# Nanobody replacements against a DUF2203 family protein

The target is a DUF2203 family protein from an Acidobacteriota bacterium, possibly a single domain of it. No experiment stands behind the structures or binding outcomes here; all are computed.

Target sequence: MSNNWFTPHTARLAAQRLEPLASRVSREFRRLQVVAPMPVTEGPVEPAYFAAVCRFHRVARRLSHEGVLFRDLAKGWFEFPARRAGRTVLLAWRLGEPVPAGWSERGQRDGPLRLDESGPWDDPADAS

Starting nanobody, numbered sequentially along the chain: EVQLVESGGGLVQAGGSLRLSCVASGITYNLVFMAWYRQPPGNERDWVATILDTLTFYADSVKGRFTVSRDNAKNTLYLQMNSLEPEDTATYYCWDYFNEIWGQGTLVTVSS

Folding the sequences together gives this model.
């Protein structure tokens, strides 16, 4: 399978295209949070909870297959994998904010976002 | 190509602890919706635990003893197993709900 990564430009375009799907993923997750404190047992799952899990799974899988990573579903925070100077970094996508909202190195995901978009950014189109 | 590789299994005495790891490969990997299953010798694969972002779910037989967690920076899913019992003996597998793939498994043997 191909390795897909983004640049700040292609992430911006993808976020514009995928915004309705990402918004739905966050919304469906928040609906799950309302019902999810109930323990999952080996027995039958209540129909309303099962339906909510299925709705979430369906939309989240579609977004994930576009190469989008999930950072905080309740807040609507996502990430686009990118490569900067040959290193894997994560471009932040926060619903309602300009994309990218910043970037971080994969190992420092919980740190402050870097705001400088200057390159070099590896472009998948050039890597082939 | 996405792959899951479990590790951390081994032989442990009843009452002991082990931590299993499931390392995911691939730049676009998502650990947000994952599970642990186990297959006791000669039996079918049983669900153990699921993690969905901040939500965790456990089978009754392991609740209070097992904890699922992840470290997204390391692309790793964990299963902390405490107060192990002989019936916990099994090959443990991680499962990815998005890609619908299994890891290769790691054997846990709990002796009395």
């Amino acid at each position: 399978m191909s390795n897909n990564w983004f640049t700040p430009h292609t992430a911006r375009l993808a976020a514009q295209r995928l915004e309705p799907l990402a918004s739905r993923v966050s919304r469906e997750f928040r609906r799950l949070q309302v019902v999810a404190p109930m323990p999952v047992t080996e027995g039958p799952v209540e129909p309303a909870y099962f339906a909510a899990v299925c709705r979430f799974h369906r939309v989240a899988r579609r977004l994930s297959h576009e190469g989008v990573l999930f950072r905080d579903l309740a807040k609507g925070w996502f990430e686009f994998p990118a490569r900067r100077a040959g290193r894997t970094v994560l471009l932040a996508w926060r619903l309602g904010e300009p994309v990218p909202a910043g970037w971080s190195e994969r190992g420092q995901r919980d740190g402050p976002l870097r705001l400088d978009e200057s390159g070099p950014w590896d472009d998948p189109a050039d890597a082939s | 190509e996405v792959q899951l590789v479990e590790s951390g299994g081994g032989l442990v005495q009843a009452g002991g602890s082990l931590r299993l790891s499931c390392v995911a490969s691939g730049i676009t990997y998502n650990l947000v919706f994952m599970a642990w299953y186990r297959q006791p010798p000669g039996n079918e694969r049983d669900w153990v635990a699921t993690i969905l972002d901040t939500l965790t779910f456990y089978a009754d037989s392991v609740k209070g003893r097992f904890t699922v967690s992840r470290d997204n920076a390391k692309n790793t899913l964990y299963l902390q197993m405490n107060s192990l019992e002989p019936e916990d003996t099994a090959t443990y597998y991680c499962w990815d709900y998005f890609n619908e793939i299994w890891g290769q498994g790691t054997l846990v043997t709990v002796s009395s």

The nanobody sits across helices and strands of the target. In CDR1, N30 hydrogen-bonds to target S64 and nearby backbone, V32 touches target F70, and F33 meets target F56 and H57. CDR2 lies against a helical surface that includes target F29, A36 and Y49. In CDR3, F98 rests on the target helix from H57 to S64, and E100 forms a salt bridge with target R61.

Each variant is compared with the reference, the best design so far. Replacements are always in the nanobody.

## F33Y/F57E

What happens with F33→Y/F57→E, making both positions more polar?

Result: Predicted binding is essentially unchanged. The tyrosine keeps target H57 but loses F56, while the glutamate gives up target A36 and hydrogen-bonds to Y49. Gains and losses may cancel. The starting design remains the reference.

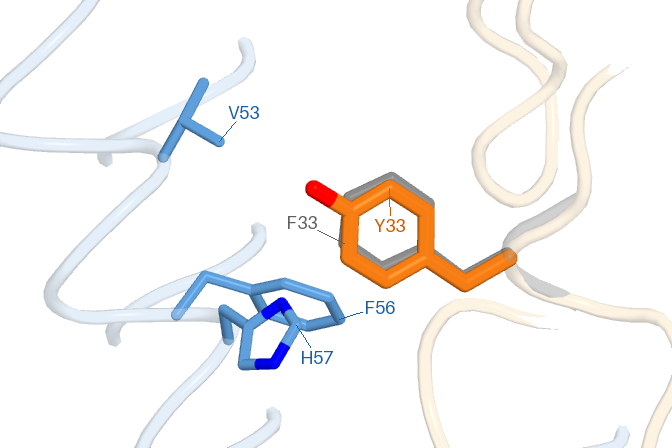
F33→Y near target V53, F56 and H57, with the old side chain gray, the new one orange and target residues blue. These views use one predicted model apiece and draw its polar contacts as dashes; some don't hold up in repeat predictions, and the text doesn't count them.

## N30D

How does N30→D, an added charge in CDR1, fare?

Result: The calculation shows no clear preference. Aspartate keeps the hydrogen bond to target F70's backbone but loses those to S64 and V68. A new salt bridge with target R109 may compensate.

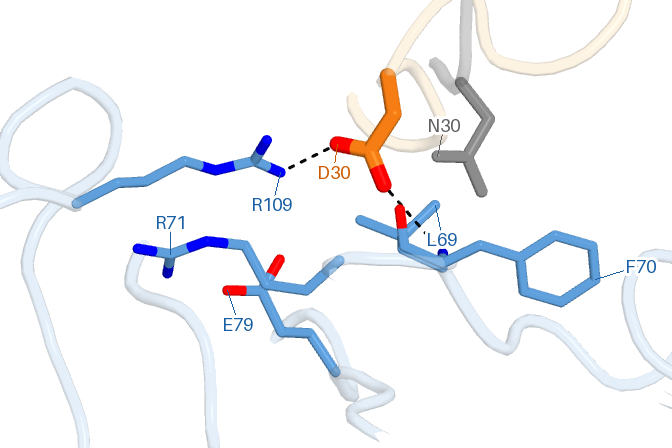
N30→D near target F70 and R109, with the old binder laid onto the new pose.

## Y97M/F98Y

What does Y97→M/F98→Y do in CDR3?

Result: This variant is predicted to bind far worse. In the reference, Y97's backbone hydrogen-bonds to target H57, and F98 lies against target A60, R61 and F70. The variant finds no reliable placement, so there are no new contacts to explain the drop.

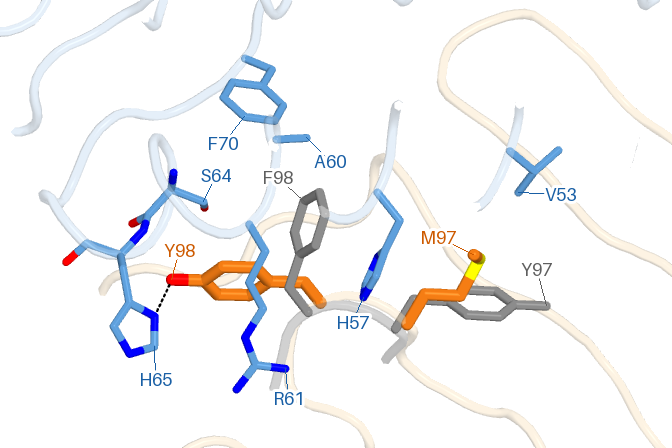
Y97→M/F98→Y near target H57, A60, R61 and F70.

## L52I/F98L

Does L52→I/F98→L, reshaping two hydrophobic side chains, make a difference?

Result: Predicted binding is improved. In CDR2, isoleucine keeps target F56 and adds F29 and L32. The smaller leucine at 98 retains target A60, S64 and F70 while releasing H57, R61 and H65, and nanobody Y29 now touches target R106. A closer hydrophobic fit is plausible, though neither replacement can take sole credit. Both enter the reference.

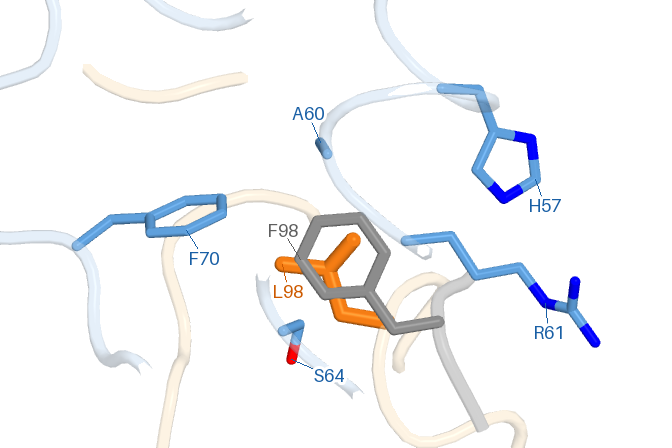
F98→L near target A60, S64 and F70.

## G26K/N30D

What comes of G26→K/N30→D, opposite charges in CDR1?

Result: Predicted binding stays about level. Glycine only grazed target R106, and lysine finds no lasting partner. Aspartate loses the bond to target S64 but keeps L69 and the F70 backbone. New bonds from the CDR1 backbone to target R106 may offset the loss.

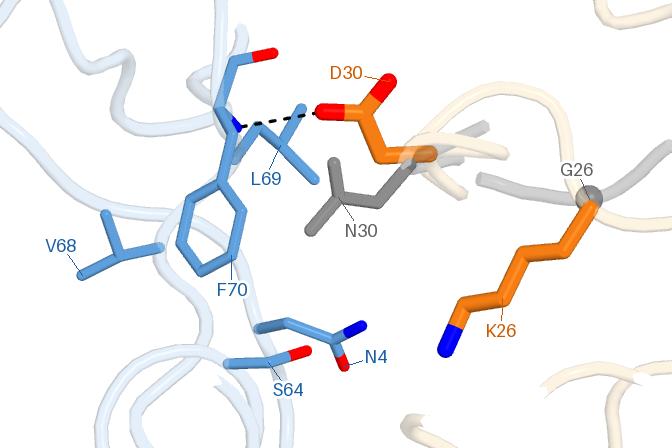
G26→K/N30→D, with target N4, S64, L69 and F70.

## L98Y

How does the calculation treat L98→Y?

Result: It is strongly disfavored. Leucine sat against target A60, S64 and F70, whereas the tyrosine variant cannot be placed with confidence. Phenylalanine fitted here in the starting design, so the trouble may be tyrosine's hydroxyl, which adds length and needs a hydrogen-bond partner.

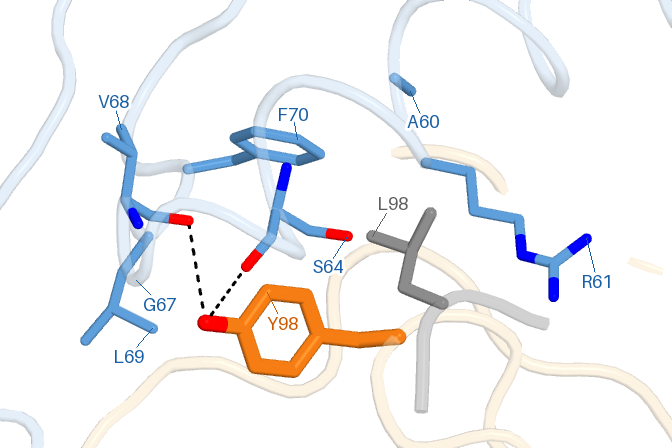
L98→Y near target A60, S64 and F70.

## L55Y

What about L55→Y, an aromatic ring in CDR2?

Result: Predicted binding is reduced. Leucine touches target F29, L32, Q33 and A36, while tyrosine keeps only Q33 and A36. A flat ring seems less able than a branched chain to nestle against the hydrophobic part of this helix.

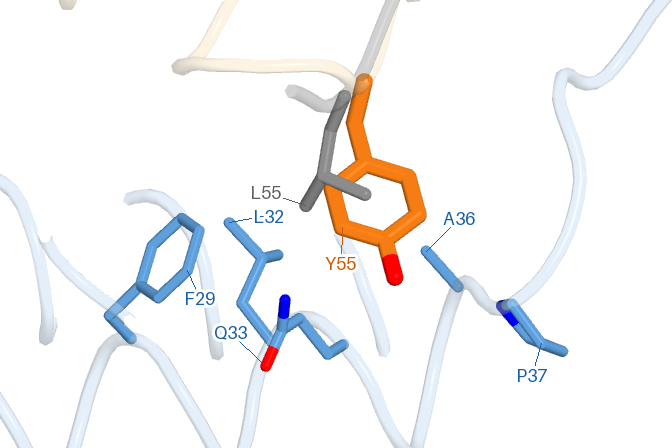
L55→Y near target F29, L32, Q33 and A36.

## L98M

Does L98→M, an unbranched chain, alter the picture?

Result: Predicted binding is about the same. Methionine holds target A60 and F70 and trades S64 for R61, with a backbone hydrogen bond to the latter. The site appears to accept more than one nonpolar shape. The reference keeps leucine.

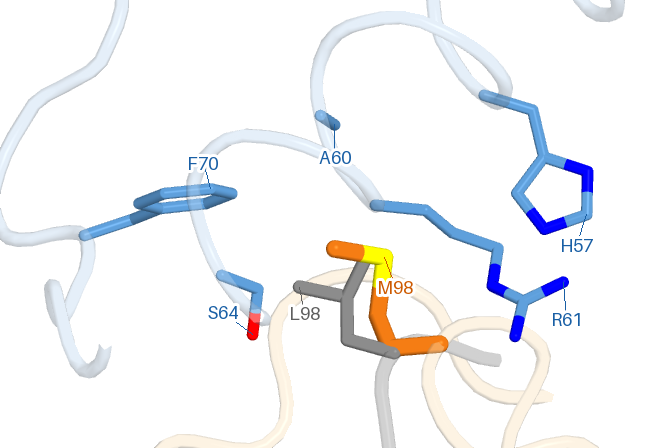
L98→M near target A60, R61, S64 and F70.

## T28Y/F33W

What follows from enlarging CDR1 with T28→Y/F33→W?

Result: The pair is disfavored by the calculation. Tyrosine reaches beyond target P81 to N4, W5, T88 and the A82 backbone, and tryptophan adds target V53. Elsewhere, nanobody I52 loses target L32, and nanobody Y97 loses target H57. The added bulk may disturb neighboring packing, but the contacts do not clearly explain the decline.

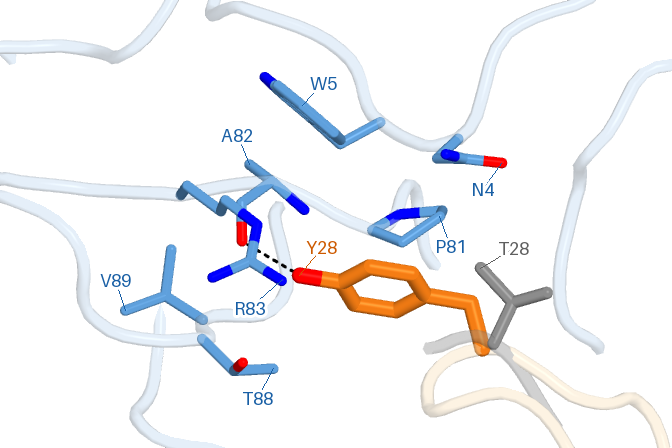
T28→Y near target N4, W5, P81 and T88.

## Y29E/L98M

How does Y29→E/L98→M compare?

Result: The variant is predicted to bind worse. Tyrosine leaned on target R106, but glutamate makes no stable contact despite its complementary charge. Methionine again touches target A60, R61 and F70. Because L98→M alone was neutral, Y29→E is the likely cause.

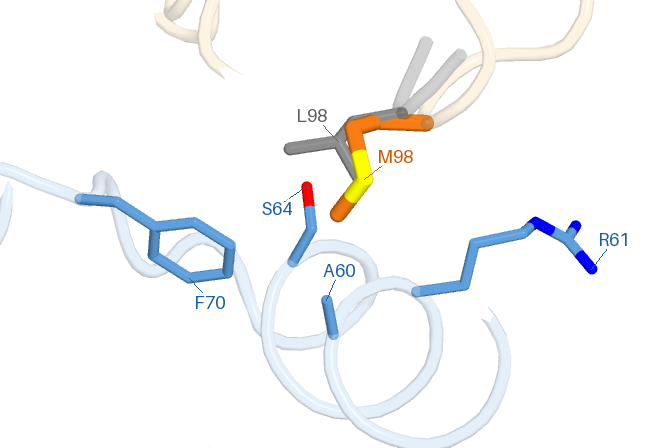
L98→M near target A60, R61 and F70.

## V32L

What does the extra carbon of V32→L do?

Result: Predicted binding is reduced. Both side chains touch target F70 and L73, but nanobody N30 now loses target L69. The space may be sized for valine, with leucine nudging CDR1 aside.

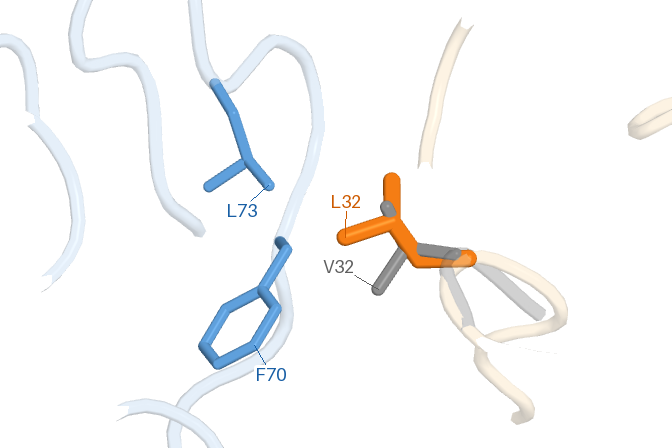
V32→L beside target F70 and L73.

## Y29E/L55F

Where does Y29→E/L55→F lead?

Result: The calculation strongly disfavors it. This time glutamate forms a salt bridge with target R106. Phenylalanine, however, keeps only target F29 and Q33, losing L32 and A36, and nanobody D60 comes near the like-charged target E42. Either replacement may contribute, and the salt bridge does not rescue the pair.

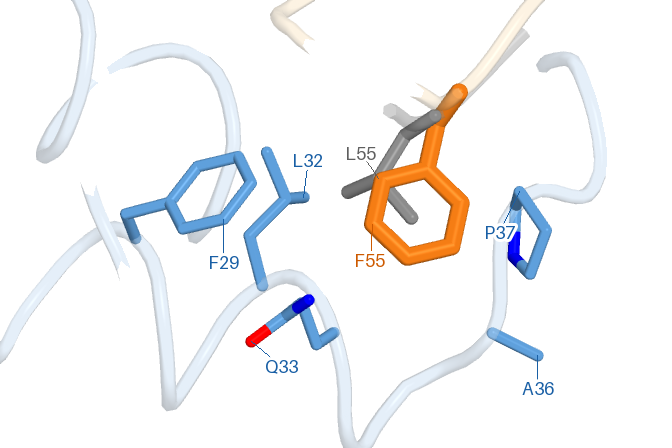
L55→F near target F29, L32, Q33 and A36.

## L55N/Y58W

How does CDR2 respond to L55→N/Y58→W?

Result: Predicted binding is greatly reduced. Asparagine gives up leucine's hydrophobic packing and only brushes target Q33. Position 58 had no consistent partner, and tryptophan merely skims target P39. The lost packing at 55 is the likelier cause, though it is not isolated here.

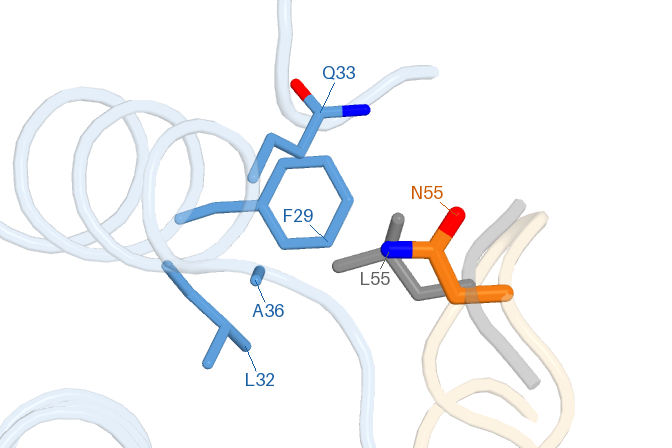
L55→N near target F29, L32, Q33 and A36.

## D53W/L98I

What is the effect of D53→W/L98→I?

Result: Predicted binding hardly moves. Tryptophan removes a negative charge near target D72 and adds F70 and R71 to the existing F29 and L73 contacts. Isoleucine keeps target A60 and gains R61, but loses S64 and F70. The changes may offset each other, and neither is kept.

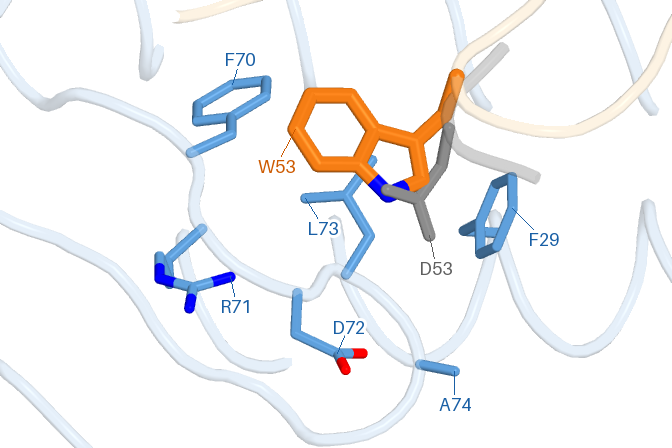
D53→W near target F29, F70, R71, D72 and L73.

## N30Y

What happens when N30→Y puts a ring by the target's strands?

Result: The variant is predicted to bind better. Asparagine hydrogen-bonded to target S64 and the F70 backbone. Tyrosine instead lies across target L69, F70, R71 and E79, and hydrogen-bonds to E79. The pose shifts, bringing nanobody Y29 onto target L69 and L90. A broad ring with a polar tip seems to suit this mixed hydrophobic and charged surface. Y30 joins the reference.

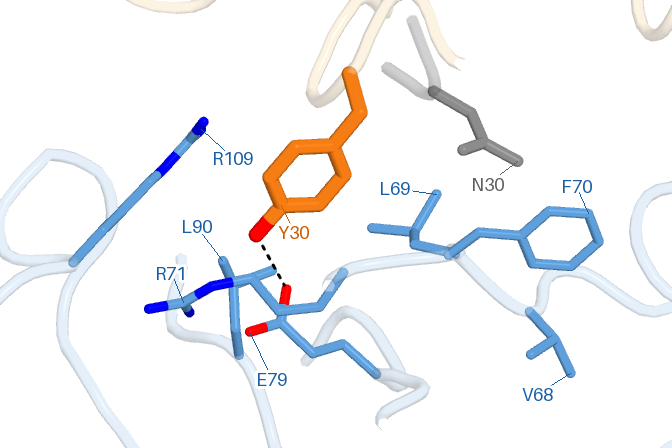
N30→Y near target L69, F70, R71 and E79.

## Y29N/F33W

How does Y29→N/F33→W fare beside Y30?

Result: Predicted binding is much worse. Y29 covered target L69, T88, L90 and R106. In a shifted pose, asparagine keeps only L69 of these and bonds to the target F70 backbone. Tryptophan retains target F56 and H57. Lost aromatic coverage may matter, but W33 also appeared in an earlier disfavored pair.

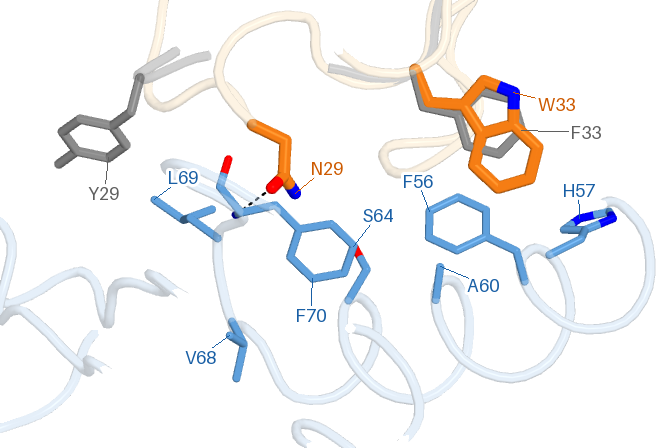
Y29→N/F33→W near target F56, H57, L69 and F70, with the old binder laid onto the new pose.

## Y29Q/L98W

What does Y29→Q/L98→W bring?

Result: The calculation disfavors this pair. The pose shifts, and glutamine leaves target T88, L90 and R106 to hydrogen-bond with S64 and the V68 and F70 backbone. Tryptophan trades target R61 for H57 and also bonds to S64, while nanobody V32, F33 and Y97 lose packing. The new hydrogen bonds apparently do not repay these losses.

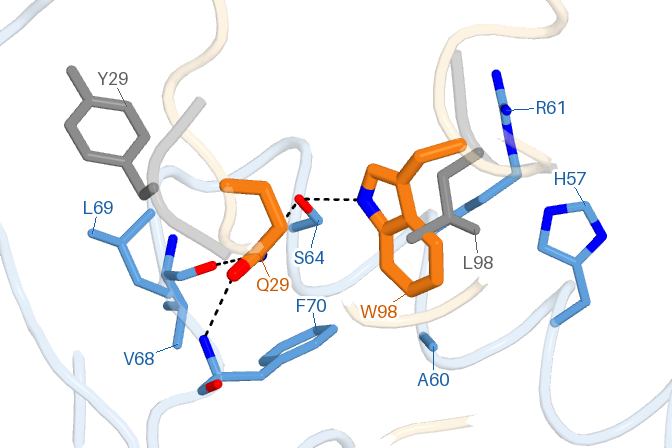
Y29→Q/L98→W near target H57, S64, L69 and F70, with the old binder laid onto the new pose.

## What this target wants from a binder

The best design carries N30→Y/L52→I/F98→L. It is predicted to bind far better than the start, with a confidently modelled interface.

Final nanobody: EVQLVESGGGLVQAGGSLRLSCVASGITYYLVFMAWYRQPPGNERDWVATIIDTLTFYADSVKGRFTVSRDNAKNTLYLQMNSLEPEDTATYYCWDYLNEIWGQGTLVTVSS

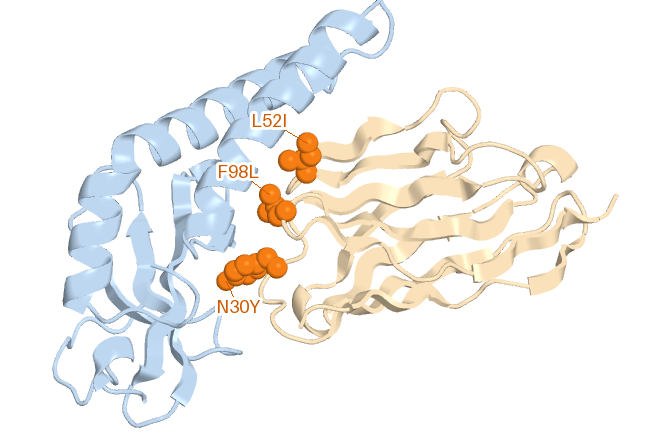
The final complex, with the target pale blue, the nanobody pale orange and side chains that differ from the start as orange spheres.

On the target's strands, the predictions favor neighboring tyrosines: nanobody Y29 over target L69, T88 and L90, and Y30 reaching target E79. Beside them, compact V32 fits against target F70 and L73.

On the helices, they favor medium-sized hydrophobic side chains: nanobody I52 against target F29, V53 and F56, L55 against target F29 and L32, and leucine or methionine at 98 against target A60 and F70. Nanobody F33 and Y97 cover target H57, and E100 pairs with target R61.

The predictions argue against tyrosine at nanobody positions 55 and 98, and leucine at 32. Polar replacements of Y29, tryptophan at 33, and phenylalanine or asparagine at 55 also look unpromising, though they appeared only in pairs. Extra salt bridges or hydrogen bonds bring no predicted gain in variants that give up hydrophobic packing without replacing it.